# Editing a minibinder against ATP10 protein

The target is ATP10 protein from Bacteroidota.

Target sequence: MKRLSLTLAALFIVINISNAQVGDSFPEMTGTSLTDDEITVPSATQDKMTLIGIAFSKKAEDDLKTWFQPVWERFIREADPNALIPEMKPDVNVVFIPMFTGLKRGASGSALRKMQKDVDEKLHPHVIVYSGKMGDYEDQLNMTEKDQPYFFVVNKKGEIIYATAGRSSMKKLNEVEELVTDY

Starting minibinder: MELSPEEFQEYLKLLRENLYKYLENLKTPEAESYKQQIQSLWASINPEQQFKFYLEVNRIRREFAAEQAAKNQ

In silico complex, binder last:
Amino acid sequence: MKRLSLTLAALFIVINISNAQVGDSFPEMTGTSLTDDEITVPSATQDKMTLIGIAFSKKAEDDLKTWFQPVWERFIREADPNALIPEMKPDVNVVFIPMFTGLKRGASGSALRKMQKDVDEKLHPHVIVYSGKMGDYEDQLNMTEKDQPYFFVVNKKGEIIYATAGRSSMKKLNEVEELVTDY
Amino acid sequence: MELSPEEFQEYLKLLRENLYKYLENLKTPEAESYKQQIQSLWASINPEQQFKFYLEVNRIRREFAAEQAAKNQ
């Protein structure tokens, strides 16, 4: 009982410090896009705000993919000049990062080739395969559950201004859209 | 022009009515009058309310598309 209470208090303190991850710098991550380009975030994406999605398990990757079509629709596709009213599409970078760490690092090359076949080509510049050590990323980004994806909005200074987790939803997509839309 | 919350809710009601009729009557002469009404409402409000109006247009289009898909199932 005392160990659980102390653990809860420590988790509460860590959670409060990690909830202040909003305002912290997003750590640098370097990976290979499905267009075979080496990209480092956030340094390569500081020209504007960036939506970054991360997954580091197969289940999390499946849930990450639920963001693909609605994110493309809202944030990536060009505005339709024939739309009923002017489209107010945000000017935002989008990056999806499946991570291959630990024992899974050896699978990253074949996973990249499979994704190049399976993922819609319109998304290829936006999917960045990371292969390397997990290091401090889980703690820095408060990614406490491996079986869900994590999404962050990062400003031009590389600072985190929003964080969420899990499958896409209208609520989450609206929250991101409001943050990244300049009006 | 900035609308009060009550005025803006009336605008969103008019948007829904006109947008449904527009979508139901695409490629007919009637669609043009609904389109012009929607565009007039959008043009008359400030940018912050224009953004909320834009989000509502997208919500209504998604609702309409879902209803059409259900009818085809």

All structures here are computed, and so is every verdict on whether an edit strengthens, weakens or preserves binding; nothing is measured.

## Around the target's Leu84 and Ile85

The binder's Trp42, in helix 2, rests against Ile85 and Pro86 in a target loop. What does W42F do?

Result: The mutant ranks about level with the starting design, which remains the incumbent, the best so far. Phe42 keeps both partners and adds Met88, while binder Glu48 loses touch with target Tyr183. The smaller ring seems sufficient here.

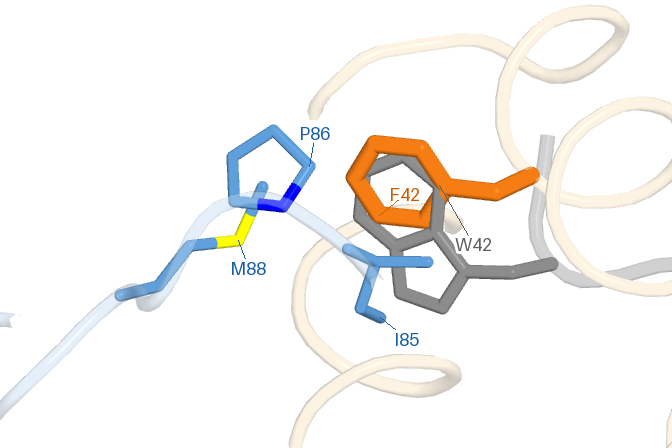
W42F beside Ile85, Pro86 and Met88, with the old side chain gray, the new one orange and target residues blue. Dashes in these pictures mark polar contacts in a single prediction; the text goes by what most predictions agree on, which may be fewer bonds.

Val57, in the binder's helix 3, touches target Ile85. How does V57F fare?

Result: It is a better predicted binder and becomes the incumbent. Phe57 reaches Leu84 as well as Ile85, probably covering more of this hydrophobic loop. Elsewhere, binder Tyr54 gains a hydrogen bond to the backbone of target Met88, and binder Arg62 a salt bridge with target Glu73.

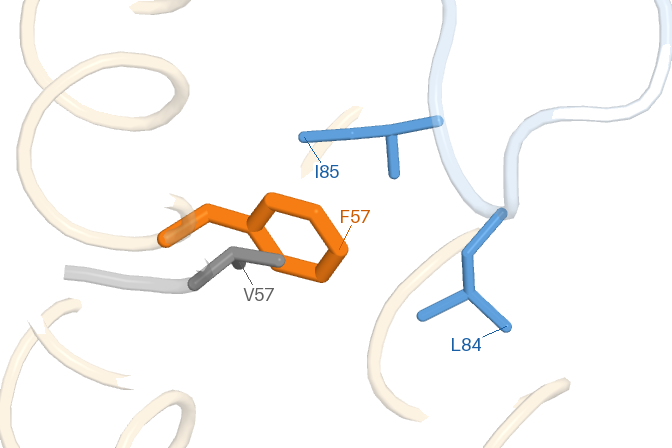
V57F with target Leu84 and Ile85.

The binder's Gln39, in helix 2, hydrogen-bonds to the backbone of target Leu84. On helix 3, Phe57 covers Leu84 and Ile85, and Arg59 pairs with target Glu178. What comes of Q39S+F57M+R59N?

Result: This mutant ranks lower and is dropped. Ser39 only grazes the loop, Met57 keeps the ring's partners, and Asn59 trades the salt bridge for contact with target Met170. Tyr54's hydrogen bond and Arg62's bridge to Glu177 also go. Lost polar contacts may explain the decline, but no single edit can be blamed.

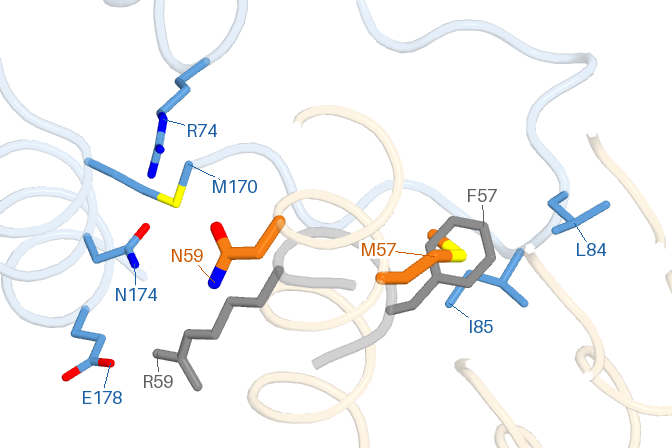
F57M and R59N among target Arg74, Leu84, Ile85, Met170, Asn174 and Glu178.

Binder Trp42 still lies against target Ile85 and Pro86. What does W42F do with Phe57 present?

Result: Again the ranking hardly moves, and the incumbent stays. Phe42 adds target Met88, as does binder Gln50, while Tyr54 loses its hydrogen bond to that residue. Either aromatic side chain appears to serve at position 42.

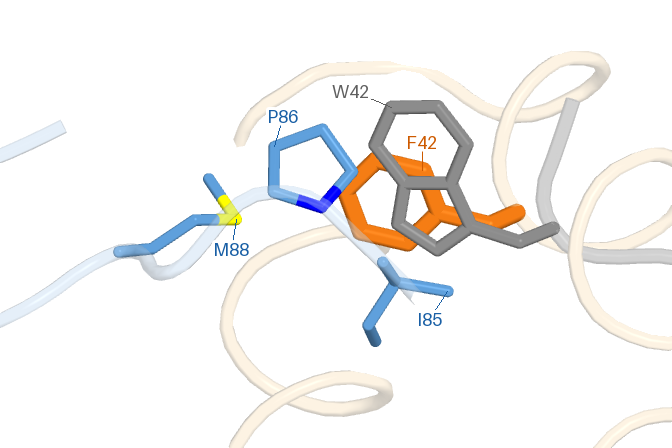
W42F with target Ile85, Pro86 and Met88.

Binder Gln39 makes its hydrogen bond to the backbone of target Leu84. How does Q39D alone fare?

Result: It is a far poorer predicted binder and is discarded. Asp39 scarcely reaches Leu84, and the bond is gone. Aspartate is shorter than glutamine, normally cannot donate a hydrogen bond, and brings charge close to a hydrophobic loop. Glutamine's reach and neutral amide probably both matter.

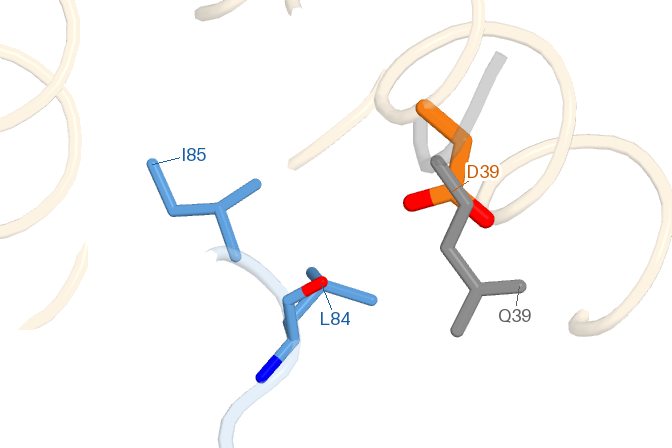
Q39D near target Leu84 and Ile85.

Next door in helix 2, binder Ile38 leans on target Leu84. What follows from I38Y?

Result: The mutant ranks far below the incumbent. Tyr38 still touches Leu84, and a few contacts appear elsewhere, but binder Tyr54 loses Ile85, Arg59 its bridge to Glu178, and Arg62 its contact with Met170. The bulky ring may shift how the whole binder sits. Keeping a local contact does not guarantee keeping the rest.

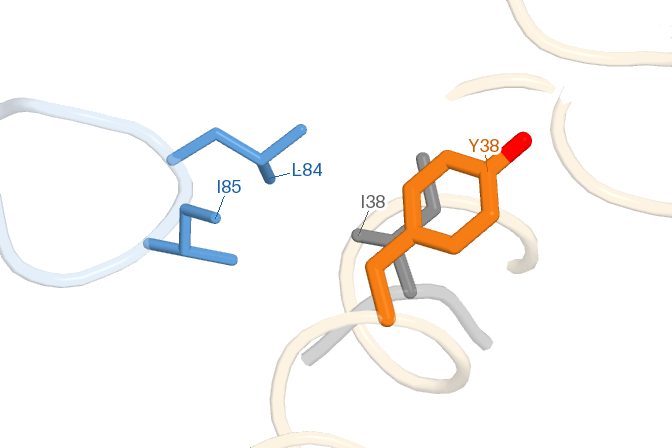
I38Y with target Leu84 and Ile85.

## The target's helices, tail and loop

Binder Gln39 bonds to Leu84's backbone. On helix 3, Phe51 touches target Met88 and the tail residues Thr181 and Tyr183. Arg62 bridges to Glu73 and Glu177 and lies against Met170 and the like-charged Arg74, all in target helices. What does Q39Y+F51V+R62E bring?

Result: A poorer predicted binder, so the incumbent holds. Tyr39 brushes the loop without the hydrogen bond, and binder Ile38 loses Leu84. Val51 keeps Met88 and Tyr183. Glu62 pairs with Arg74 but gives up the target glutamates. Matching one positive neighbour may be a poor trade in acidic surroundings, though the other edits confound that reading.

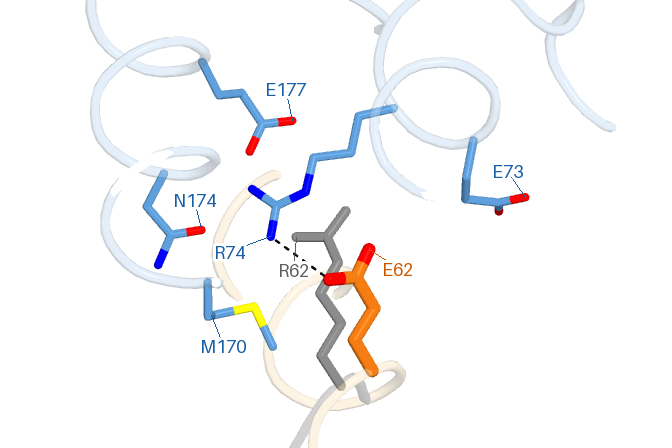
R62E among target Glu73, Arg74, Met170, Asn174 and Glu177.

Binder Phe51 lies against target Met88, Thr181 and Tyr183. What happens with F51K?

Result: The mutant ranks higher and takes over as incumbent. Of those partners Lys51 keeps only Met88, while binder Arg59 gains target Asn174. These contacts do not explain the improvement well. Positive charge may suit a region containing Asp182 and other acidic residues, although no salt bridge from Lys51 appears.

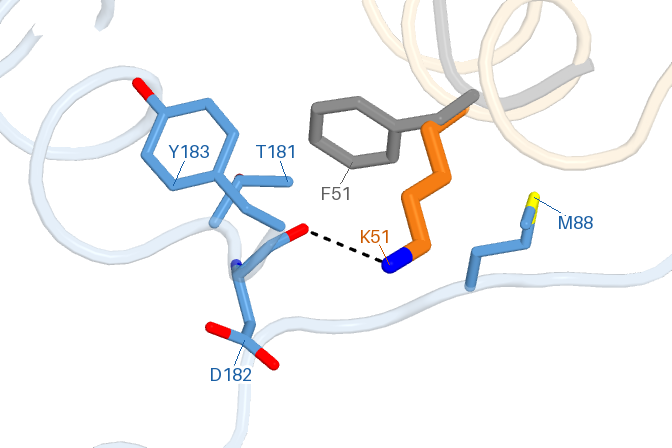
F51K with target Met88, Thr181, Asp182 and Tyr183.

Tyr22, in the binder's helix 1, rests on target Leu84. Where does Y22K rank?

Result: Far lower, and Tyr22 stays. Lys22 has no lasting hold on the target. Binder Lys51 also loses Met88, Tyr54 loses Ile85, and Arg61 loses a salt bridge to Glu73. The ring probably helps enclose Leu84 and steady the binder's position, which a flexible, charged chain would do poorly.

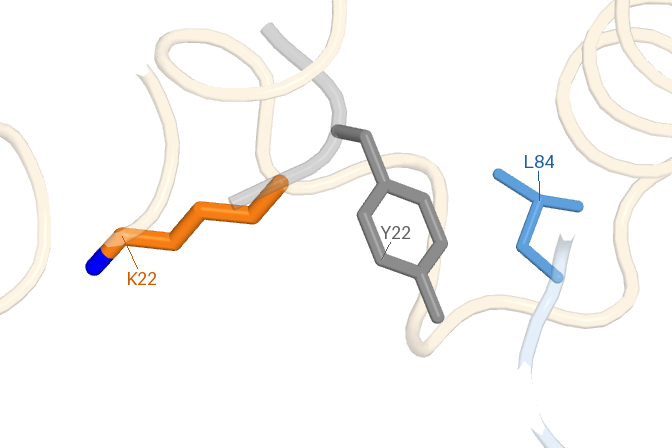
Y22K near target Leu84.

Along binder helix 3, Lys51 touches target Met88, Phe53 touches Ile85, and Arg59 meets Asn174 and pairs with Glu178. What is the effect of K51V+F53K+R59H?

Result: Predicted binding falls sharply, and the edits are dropped. Val51 touches Met88 and Tyr183, Lys53 lets go of the target, and His59 meets Glu178 without a salt bridge. Uncovering Ile85 and removing positive charge near the acidic residues are both plausible costs, which this mutant cannot separate.

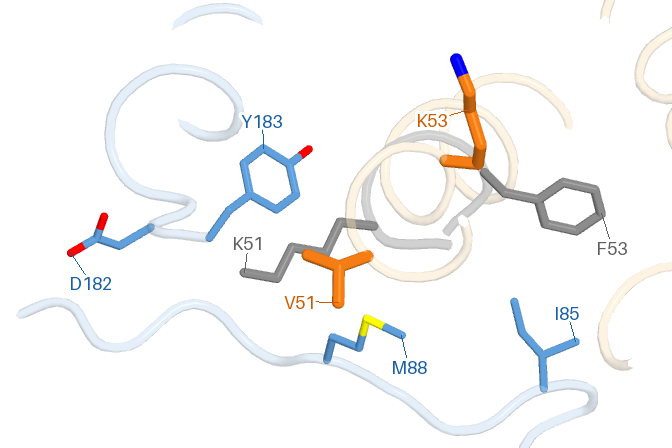
K51V and F53K with target Ile85, Met88, Asp182 and Tyr183.

Binder Leu55, in helix 3, sits against target Glu177 and Thr181. How does L55V compare?

Result: The mutant is a poorer predicted binder than the incumbent. Val55 loses Glu177 and only skims Thr181 and Tyr183. Both side chains are hydrophobic, so leucine's extra reach is the likely difference; valine is also less comfortable in a helix.

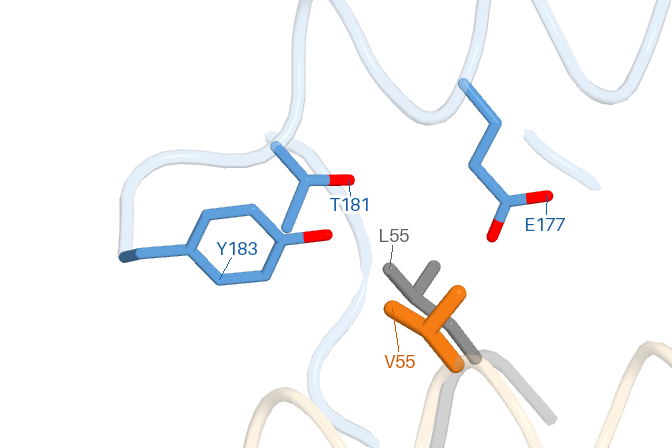
L55V with target Glu177, Thr181 and Tyr183.

On binder helix 3, Gln50 touches target Met88, Phe57 covers Leu84 and Ile85, and Arg59 engages Asn174 and Glu178. What about Q50M+F57R+R59H?

Result: It ranks much lower and is set aside. Met50 hardly meets Met88. Arg57 keeps Ile85 and forms a salt bridge with target Glu87 but leaves Leu84, while His59 loses Glu178 and only grazes Asn174. Binder Asn58 gains a hydrogen bond to Glu177. The new polar contacts apparently fail to repay the combined losses.

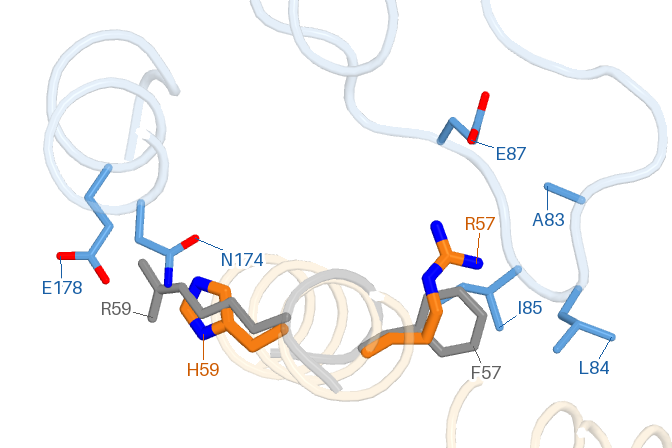
F57R and R59H with target Leu84, Ile85, Glu87, Asn174 and Glu178.

Binder Trp42 touches target Ile85 and Pro86, while Glu48 and Lys52, in helix 3, have no consistent partners on the target. What does W42F+E48R+K52R do?

Result: The mutant is a better predicted binder, and all three edits enter the incumbent. Phe42 adds Met88, and both arginines lie against target Tyr183. Binder Leu55 also gains Tyr183, and Tyr54 gains Lys89. Arginine's flat, charged end suits aromatic rings, and extra positive charge may suit the acidic surroundings. Since W42F alone changed little in earlier designs, the arginines are plausible contributors, but neither is tested separately.

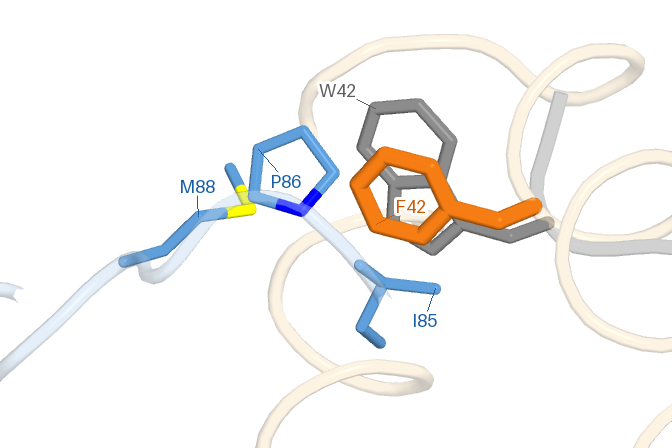
W42F with target Ile85, Pro86 and Met88.

## Side chains along binder helices 2 and 3

Binder Arg61, in helix 3, forms a salt bridge with target Glu73 and sits near the like-charged Arg77. What does R61K change?

Result: The ranking is essentially unchanged, and Arg61 is kept. Lys61 makes no persistent contact with the target. Losing an attraction and a repulsion together may roughly cancel, or this salt bridge may simply contribute little.

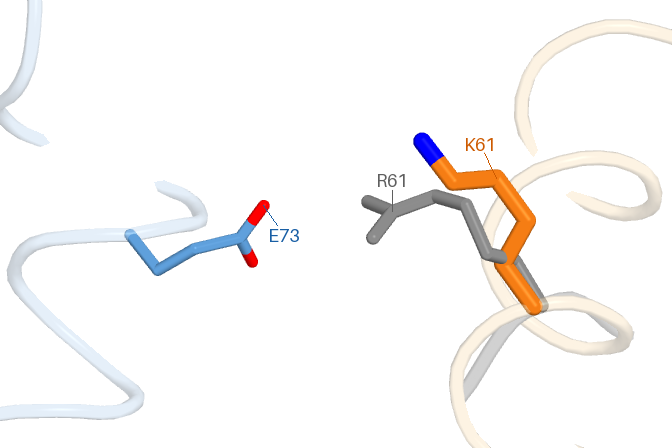
R61K near target Glu73.

In the binder's helix 3, Arg52 rests on target Tyr183, Phe53 on Ile85, and Phe57 on Leu84 and Ile85. How does R52N+F53H+F57W fare?

Result: It ranks far lower and is rejected. The predicted complex is too uncertain for its contacts to be read. A shorter residue at 52, a more polar ring at 53 and a larger one at 57 could each disturb the fit, but the cause is unresolved.

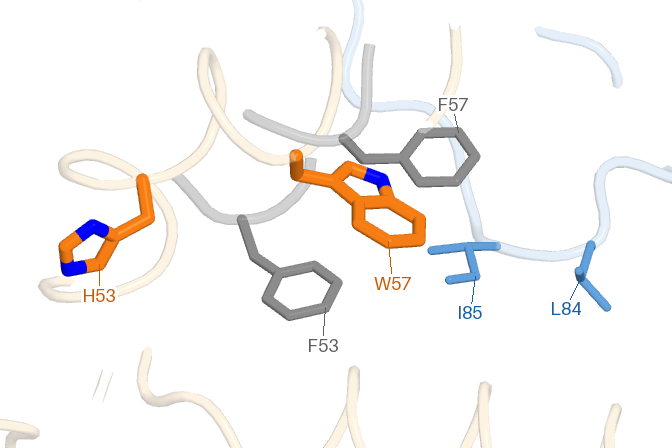
F57W and F53H with target Leu84 and Ile85.

Binder Leu41, in helix 2, makes no regular contact with the target. Does L41M matter?

Result: Predicted binding is much the same, and the incumbent stands. Met41 also stays clear of the target, consistent with a mild hydrophobic swap away from the interface.

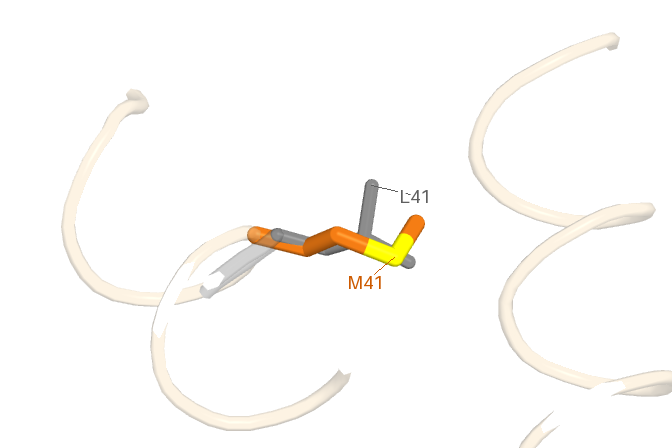
L41M, with no target residue near enough to be drawn.

Binder Phe53 lies against target Ile85. What is the outcome of F53Y?

Result: The two rank about equally, and Phe53 is retained. Tyr53 keeps the contact with Ile85, suggesting that the ring does the work and the added hydroxyl is tolerated.

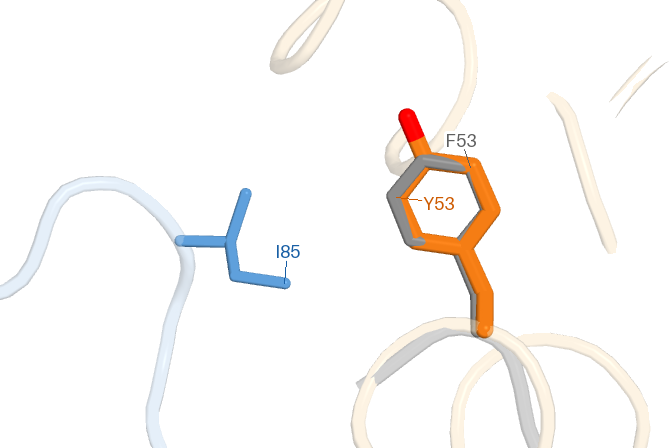
F53Y beside target Ile85.

## What this target asks of a binder

The best design carries W42F+E48R+F51K+K52R+V57F. It is a far better predicted binder than the starting design, and its interface is modelled with confidence.

Final sequence: MELSPEEFQEYLKLLRENLYKYLENLKTPEAESYKQQIQSLFASINPRQQKRFYLEFNRIRREFAAEQAAKNQ

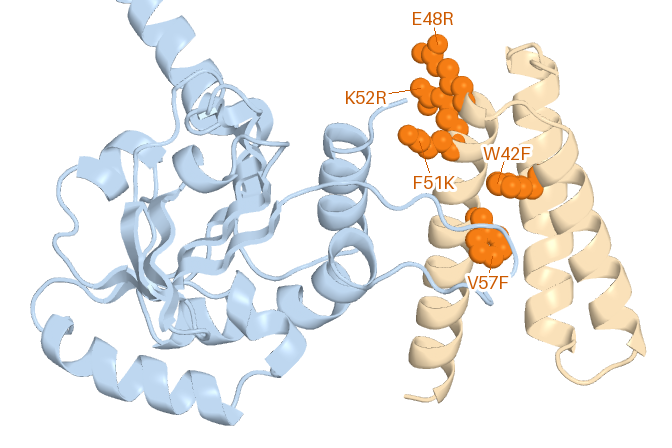
The whole final complex, with the target pale blue, the binder pale orange and side chains that differ from the start as orange spheres.

The predictions favor a close, largely hydrophobic fit around the target loop from Leu84 to Met88. Binder Tyr22, Ile38 and Phe57 surround Leu84, and Gln39 hydrogen-bonds to its backbone. Positions 42, 53, 54 and 57 present aromatic rings to Ile85 and its neighbours. Tryptophan or phenylalanine serves at 42, and phenylalanine or tyrosine at 53.

Toward the target's tail, they favor Leu55 and long, positive side chains. Lys51 improves the ranking on its own, and in the final model it also reaches Thr181, Asp182 and Tyr183 and hydrogen-bonds to Asp182's backbone. Arg48 and Arg52 meet Tyr183, with support only as part of a combined mutant. Against the target's helices, binder Arg59 pairs with Glu177 and Glu178, and Arg62 with Glu73 and Glu177. Every mutant replacing either ranks lower, though always with other edits present. Positions 41 and 61 tolerate the conservative swaps tried.

The predictions most clearly disfavor charge in place of Tyr22 or Gln39, a bulky ring at 38, and a shorter side chain at 55. Combined mutants also warn, less conclusively, against charged or strongly polar residues at 53 and 57, where the binder meets the hydrophobic loop.